A minibinder against an alphaproteobacterial PAS domain-containing protein

The chemical problem at this site is to cover a nonpolar patch while accommodating the polar groups all around it. The target, a PAS domain-containing protein from Alphaproteobacteria, presents a helix face of alanine, glycine and valines next to a loop that carries a phenylalanine. Lysines and an arginine border the patch, along with backbone groups that need hydrogen bonds from either water or a partner.

Target sequence: MAQRFAFAYYPAFGALPDLGALNTYAKWWAGLVVRQGKPTRKSVSFTDLRGMHSRFTLCRVLEDNEDMVAHIVGEEVKALFKSYHAGKSLSFRKGTRIRELIDVSAIDQKRHLQKVTSGPSIALNRGRLTLINGRSIDVFALDFPLHPLPGEQPFVLTLYDFNIPPEDRGVPHSGLSAY

The binder has 75 residues and meets this surface with two helices and the loop between them.

Starting binder sequence: MSKKEQRKLMKKLQKKLERLFERSNVNGFTEKQYKYFEIAYRILNKYRENGGKKPLSDKEIKKLEKGLDKFEKLI

Every structure here is computed, and every statement about binding is inferred from those models, with nothing measured.

In the starting model, the binder's first helix lays Leu17 and Phe21 against the target helix, while its Glu22 forms a salt bridge with target Arg35. The binder's Phe29, in the loop, and Tyr34, Phe37 and Tyr41, on the second helix, gather around target Phe13. Farther along, binder Arg48 and Glu49 engage the end of the target helix and the loop beyond it. Each trial makes one substitution in the parent, meaning the best design up to that point.

Trial 1. After N25I, the binder is predicted to hold the target more loosely than the parent does. Asn25 sits in the binder's loop and makes no persistent contact with the target, and the isoleucine variant cannot be placed reliably, so contacts do not explain the loss. Asparagine readily adopts turn conformations that a beta-branched residue resists, and the cost may lie in the shape of the loop.

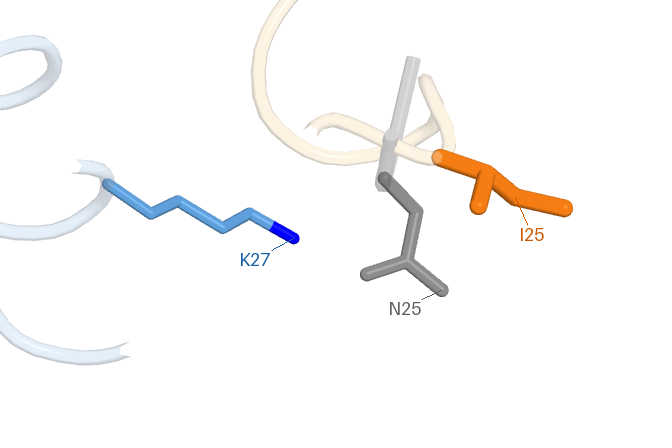
The binder's N25I substitution near target Lys27, with the old side chain in gray, the new one in orange and the target in blue. Throughout, dashed lines are the polar contacts of just the one model drawn; some don't hold up in repeat predictions, and the text doesn't count them.

Trial 2. The Y41F substitution enhances predicted affinity for the target. On the second helix, Tyr41 rests against target Phe13, Val33 and Val34 and hydrogen-bonds to the backbone of target Gly37. Phenylalanine gives up that bond but lies against all the same residues. The hydroxyl apparently does not repay the cost of removing it from water in such nonpolar surroundings. Y41F is carried forward.

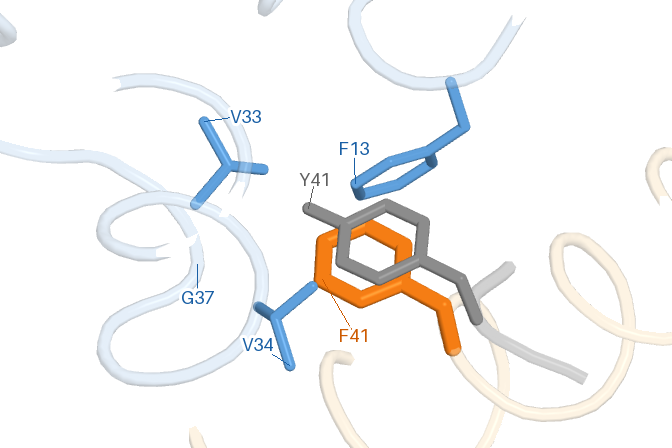
Y41F on the binder, with target Phe13, Val33, Val34 and Gly37.

Trial 3. With F37L on the binder, computed binding is far below the parent's. Phe37, one helical turn from Phe41, spans target Phe13 and Val34, linking the loop and helix portions of the site. The leucine variant has no dependable bound model. Leucine is still hydrophobic, which suggests that the reach and flat face of the ring matter here.

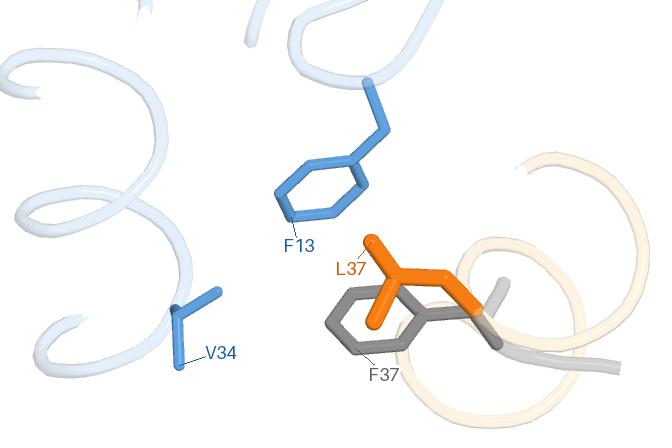
F37L on the binder, with target Phe13 and Val34.

Trial 4. After Q14I, the modelled hold on the target is much looser than the parent's. Gln14, on the first helix, hydrogen-bonds to the backbone of target Val34, near the end of the target helix, where carbonyls run out of helical partners. Isoleucine has no side-chain donor to offer. The variant's placement is uncertain, but losing that bond is a plausible cause.

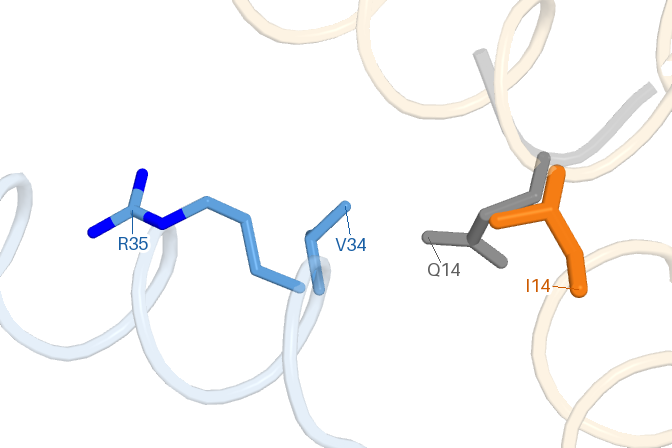
Q14I on the binder, beside target Val34 and Arg35.

Trial 5. The N45D substitution reduces computed affinity. At this second-helix position, asparagine and aspartate both merely graze target Gly37, so the local contact explains little. Elsewhere, the salt bridge from binder Glu22 to target Arg35 disappears. One possibility is that a negative charge sits poorly near the carbonyls at the end of the target helix.

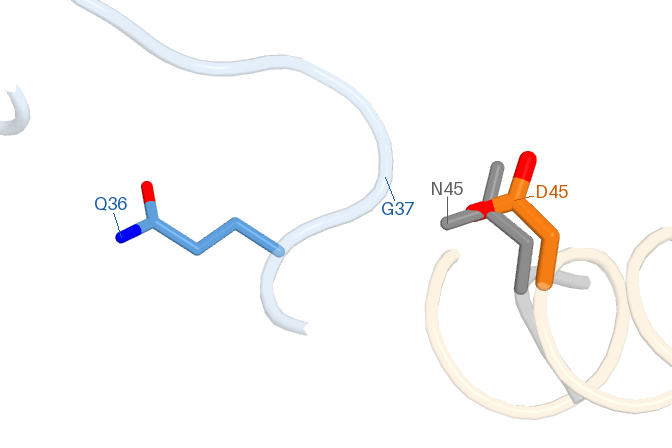
N45D on the binder, near target Gln36 and Gly37.

Trial 6. F41V on the binder sends predicted binding sharply down from the parent's level. Valine still reaches target Phe13 but leaves target Val33, Val34 and Gly37 behind. Binder Arg48 also loses its hydrogen bond to the backbone of target Val34, and binder Glu22 loses its salt bridge. The short, branched side chain seems unable to fill the ring's place, and the surrounding interface may loosen as a result.

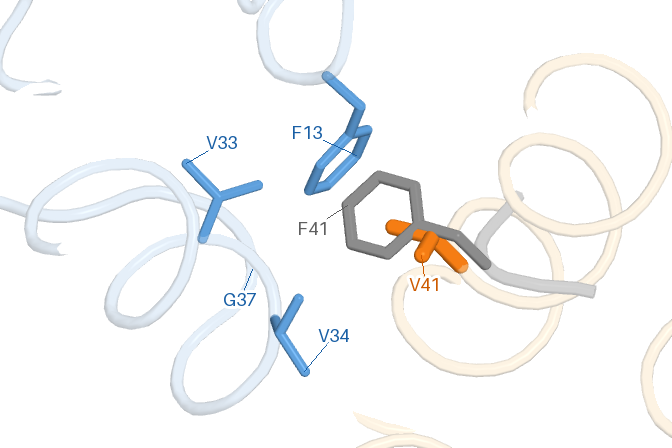
F41V on the binder, with target Phe13, Val33, Val34 and Gly37.

Trial 7. After N27M, the binder is expected to grip the target less tightly than the parent does. In this parent, the loop residue Asn27 only brushes target Gly14, Ala15, Leu16 and Asn23. Methionine settles against target Asn23 and Lys27, and binder Arg48 gains a hydrogen bond to the backbone of target Gln36, while binder Glu22 loses its salt bridge. The added packing brings no net benefit, perhaps because a small polar residue better suits this edge of the site.

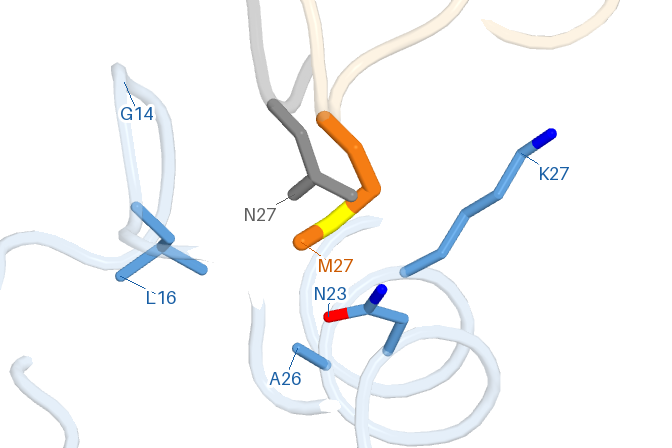
N27M on the binder, among target Gly14, Leu16, Asn23, Ala26 and Lys27.

Trial 8. The E22R substitution raises predicted affinity. This first-helix position gives up its salt bridge with target Arg35 and instead makes a hydrogen bond from its own backbone to target Lys27. The binder's loop also engages more closely: Val26 meets target Asn23, and Asn27 and Phe29 form backbone-to-backbone hydrogen bonds with target Leu16 and Phe13, respectively. Charge alone would argue against an arginine near this basic surface, so the gain probably comes from a better-seated loop. E22R joins Y41F in the parent.

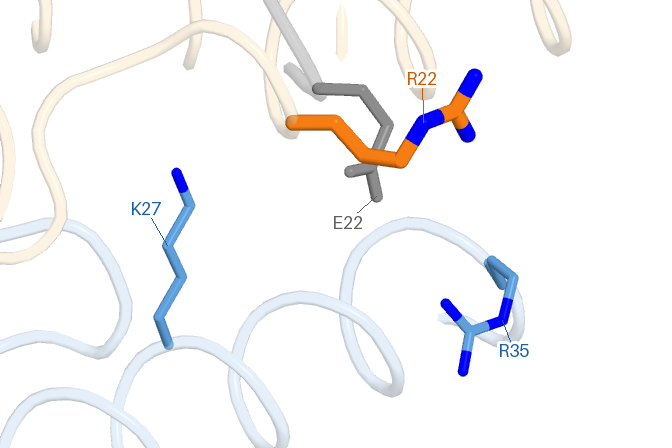
E22R on the binder, with target Lys27 and Arg35.

Trial 9. With F41W on the binder, modelled binding is down relative to the parent. Tryptophan keeps all of the phenylalanine's partners, reaches target Pro120 and hydrogen-bonds to the backbone of target Val33. Binder Glu38 also comes against target Phe13. On the first helix, however, Phe21 parts from target Phe13, and both Phe21 and Arg22 lose their backbone hydrogen bonds to target Lys27. The larger ring appears to win its local contacts by disturbing the fit of the other helix.

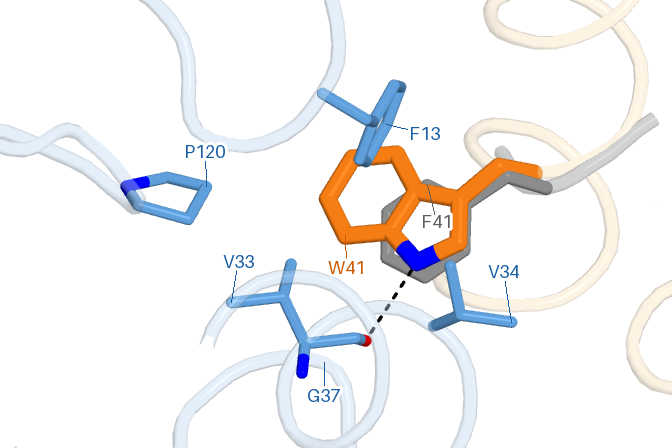
F41W on the binder, with target Phe13, Val33, Val34, Gly37 and Pro120.

Trial 10. After N27V, the predicted hold on the target is far weaker than the parent's. Binder Asn27 now has a well-defined role, pairing its backbone with that of target Leu16 and hydrogen-bonding to target Asn23. The valine variant gives no trustworthy bound arrangement. Valine lacks the amide, and its branching next to the main chain may also oppose the loop conformation that the backbone pairing needs.

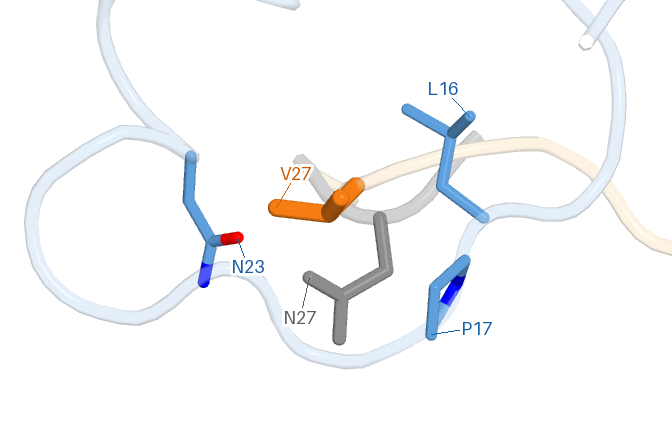
N27V on the binder, beside target Leu16, Pro17 and Asn23.

Trial 11. The F29H substitution lowers expected affinity. From the binder's loop, Phe29 both packs against target Phe13 and pairs with its backbone, whereas histidine makes only a glancing contact with target Ala15. Binder Glu18 picks up a contact with target Val34, but binder Phe21 and Asn27 lose their backbone hydrogen bonds to the target, and binder Val26 leaves target Asn23. A smaller, more polar ring probably anchors the loop less well.

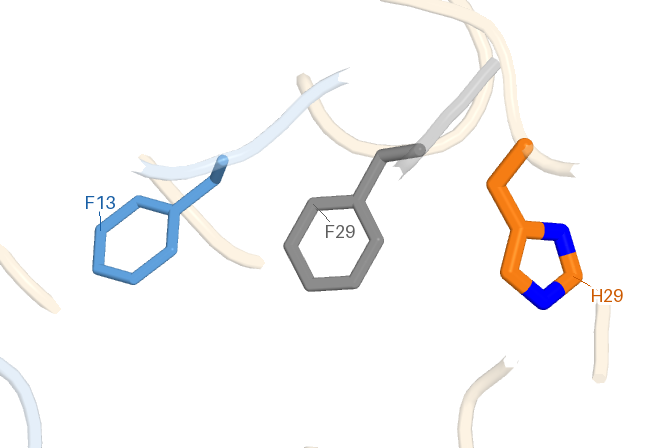
F29H on the binder, with target Phe13.

Trial 12. F37Y on the binder brings a large drop in computed binding against the parent. The only addition is a hydroxyl on the ring that lies against target Phe13 and Val34, yet the complex can no longer be modelled with confidence. There may be neither room nor a hydrogen-bond partner at the ring's tip. Together with the leucine result, this points to a space closely matched to phenylalanine.

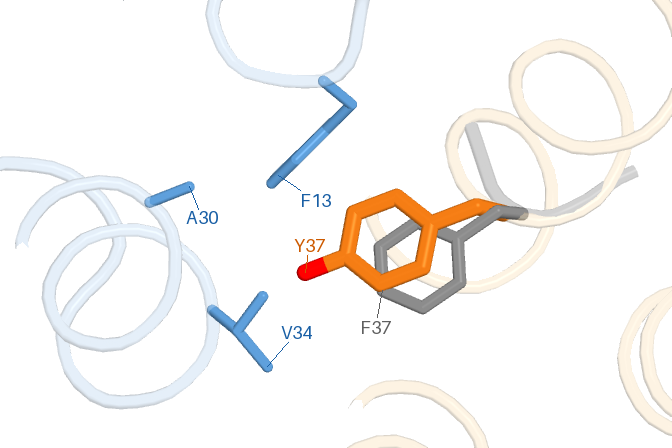
The binder's F37Y variant laid onto the parent's pose, with target Phe13, Ala30 and Val34.

Trial 13. After F41I, the binder is predicted to hold on much more loosely than the parent does. Isoleucine retains contact with target Phe13, Val33 and Val34 but misses target Gly37. Binder Phe21 loses its backbone hydrogen bond to target Lys27, and binder Val26 comes away from target Asn23. Although isoleucine keeps more partners than valine at this position, both fare badly, suggesting that a branched aliphatic group cannot reproduce the ring's fit.

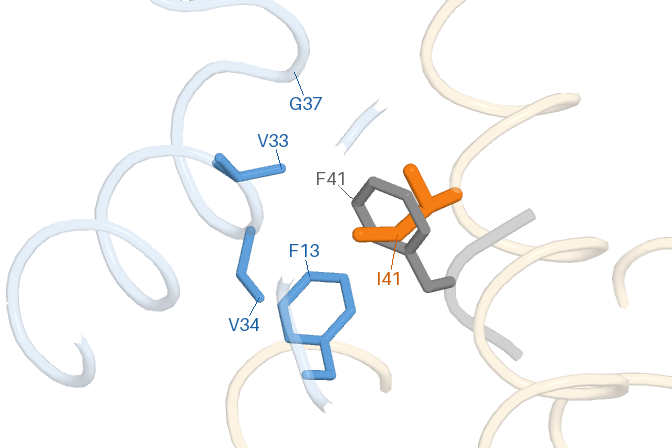
F41I on the binder, with target Phe13, Val33, Val34 and Gly37.

Trial 14. The Y34W substitution greatly reduces modelled affinity. Tyr34, early in the binder's second helix, lies against Pro11 and Phe13 of the target loop. With tryptophan, the binder's position is too uncertain for new contacts to be read. The broad, rigid indole may simply be the wrong shape to lie along that loop.

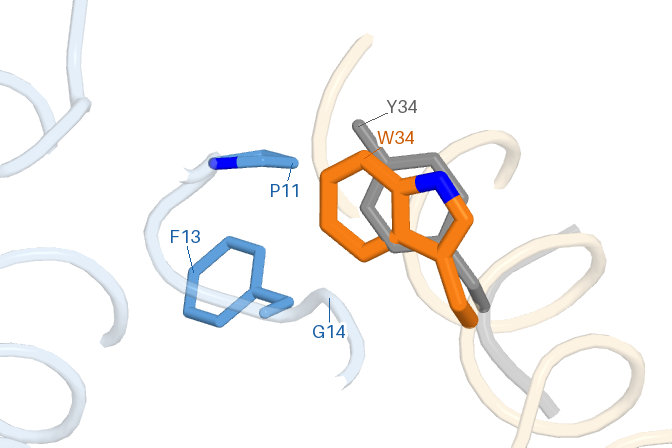
Y34W on the binder, beside target Pro11, Phe13 and Gly14.

Trial 15. With R48S on the binder, predicted binding falls steeply from the parent's. Arg48 extends from the second helix to hydrogen-bond with the backbones of target Val34 and Arg35, and it lies against target Gln36. Serine keeps no stable contact with the target. A long, positively charged donor is well suited to the free carbonyls at a helix C-terminus, and serine is presumably too short to cap them.

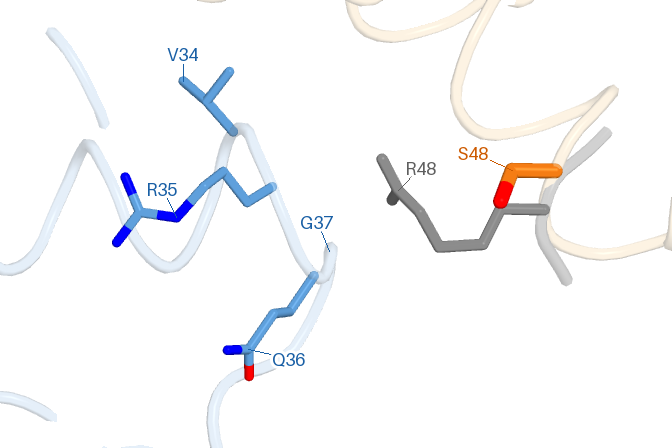
R48S on the binder, with target Val34, Arg35, Gln36 and Gly37.

Trial 16. After N27I, the computed grip on the target is far looser than the parent's. Isoleucine packs against target Leu16, Asn23 and Lys27, but the asparagine's hydrogen bonds are gone. So are those from the backbones of binder Phe21, Arg22 and Ser24 to target Lys27. Methionine, valine and isoleucine all fall short here, the beta-branched pair by a wide margin, which implies that both polarity and backbone geometry count.

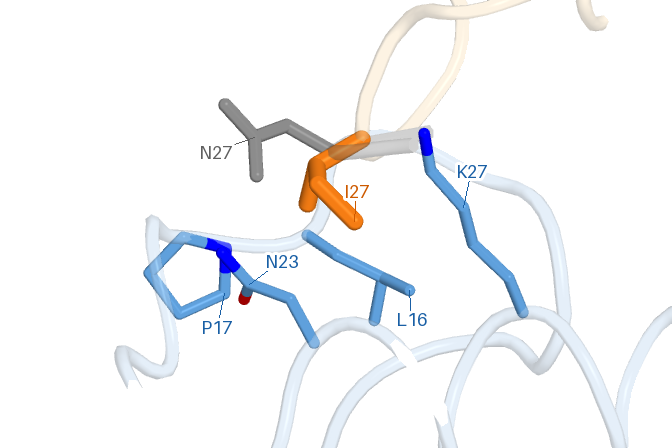
N27I on the binder, among target Leu16, Pro17, Asn23 and Lys27.

Trial 17. The F29W substitution weakens predicted affinity. Tryptophan still rests on target Phe13 but no longer pairs with its backbone. Binder Tyr34 gains a contact with target Gly14, while target Lys27 loses its packing with binder Phe21 and its hydrogen bonds to the backbones of binder Phe21 and Arg22. As with histidine, a different ring seems to pull the loop out of register.

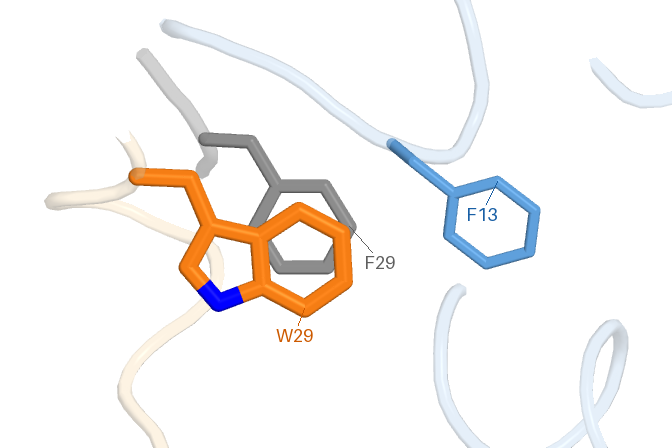
F29W on the binder, with target Phe13.

Trial 18. With Y34R on the binder, predicted binding is up relative to the parent. Arginine lies against target Pro11 and Phe13 just as tyrosine does, so the contacts do not account for the gain. Its flexible chain and flat guanidinium may conform to the target loop more easily than a rigid ring, which would also fit the poor showing of tryptophan. Y34R is kept.

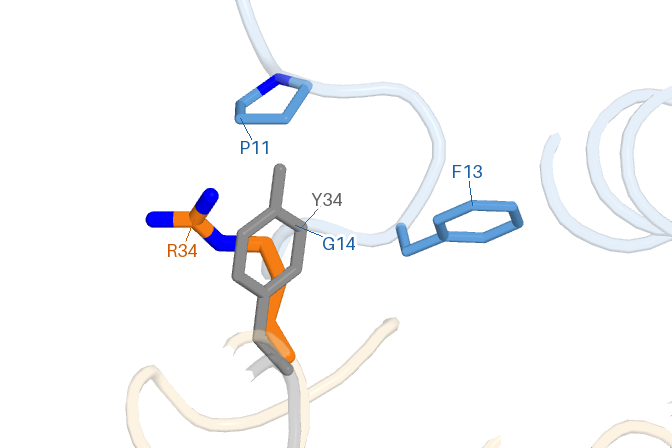
Y34R on the binder, beside target Pro11, Phe13 and Gly14.

The best design overall carries E22R, Y34R and Y41F. Its predicted binding is far better than that of the starting design, and its interface is modelled with confidence.

Final binder sequence: MSKKEQRKLMKKLQKKLERLFRRSNVNGFTEKQRKYFEIAFRILNKYRENGGKKPLSDKEIKKLEKGLDKFEKLI

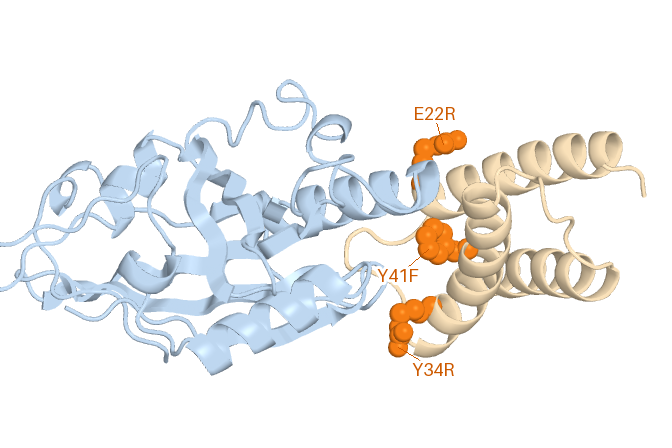
The whole final complex, with the target in pale blue, the binder in pale orange and the side chains that differ from the start as orange spheres.

The predictions favor a binder that covers target Phe13 and Val34 with closely fitted, unsubstituted rings. Phenylalanine beats every alternative tried at binder positions 29, 37 and 41, whether smaller, larger or more polar. Binder Leu17 and Phe21 complete this nonpolar core in the model, although neither is varied. Beside it, at binder position 34, arginine is preferred to tyrosine or tryptophan against target Pro11 and Phe13.

Around the core, the models favor hydrogen bonds that involve backbone. Long donors, glutamine at binder position 14 and arginine at 48, serve the end of the target helix. Asparagine at binder position 27 suits a loop that pairs with the target's main chain, and arginine at 22 accompanies a closer fit of that loop, even at the price of a salt bridge. The changes to avoid on the binder, by these predictions, are hydrophobic replacements for Asn25 and Asn27, aspartate at 45, loss of either long donor, and bulkier side chains that add contacts locally while breaking backbone hydrogen bonds elsewhere.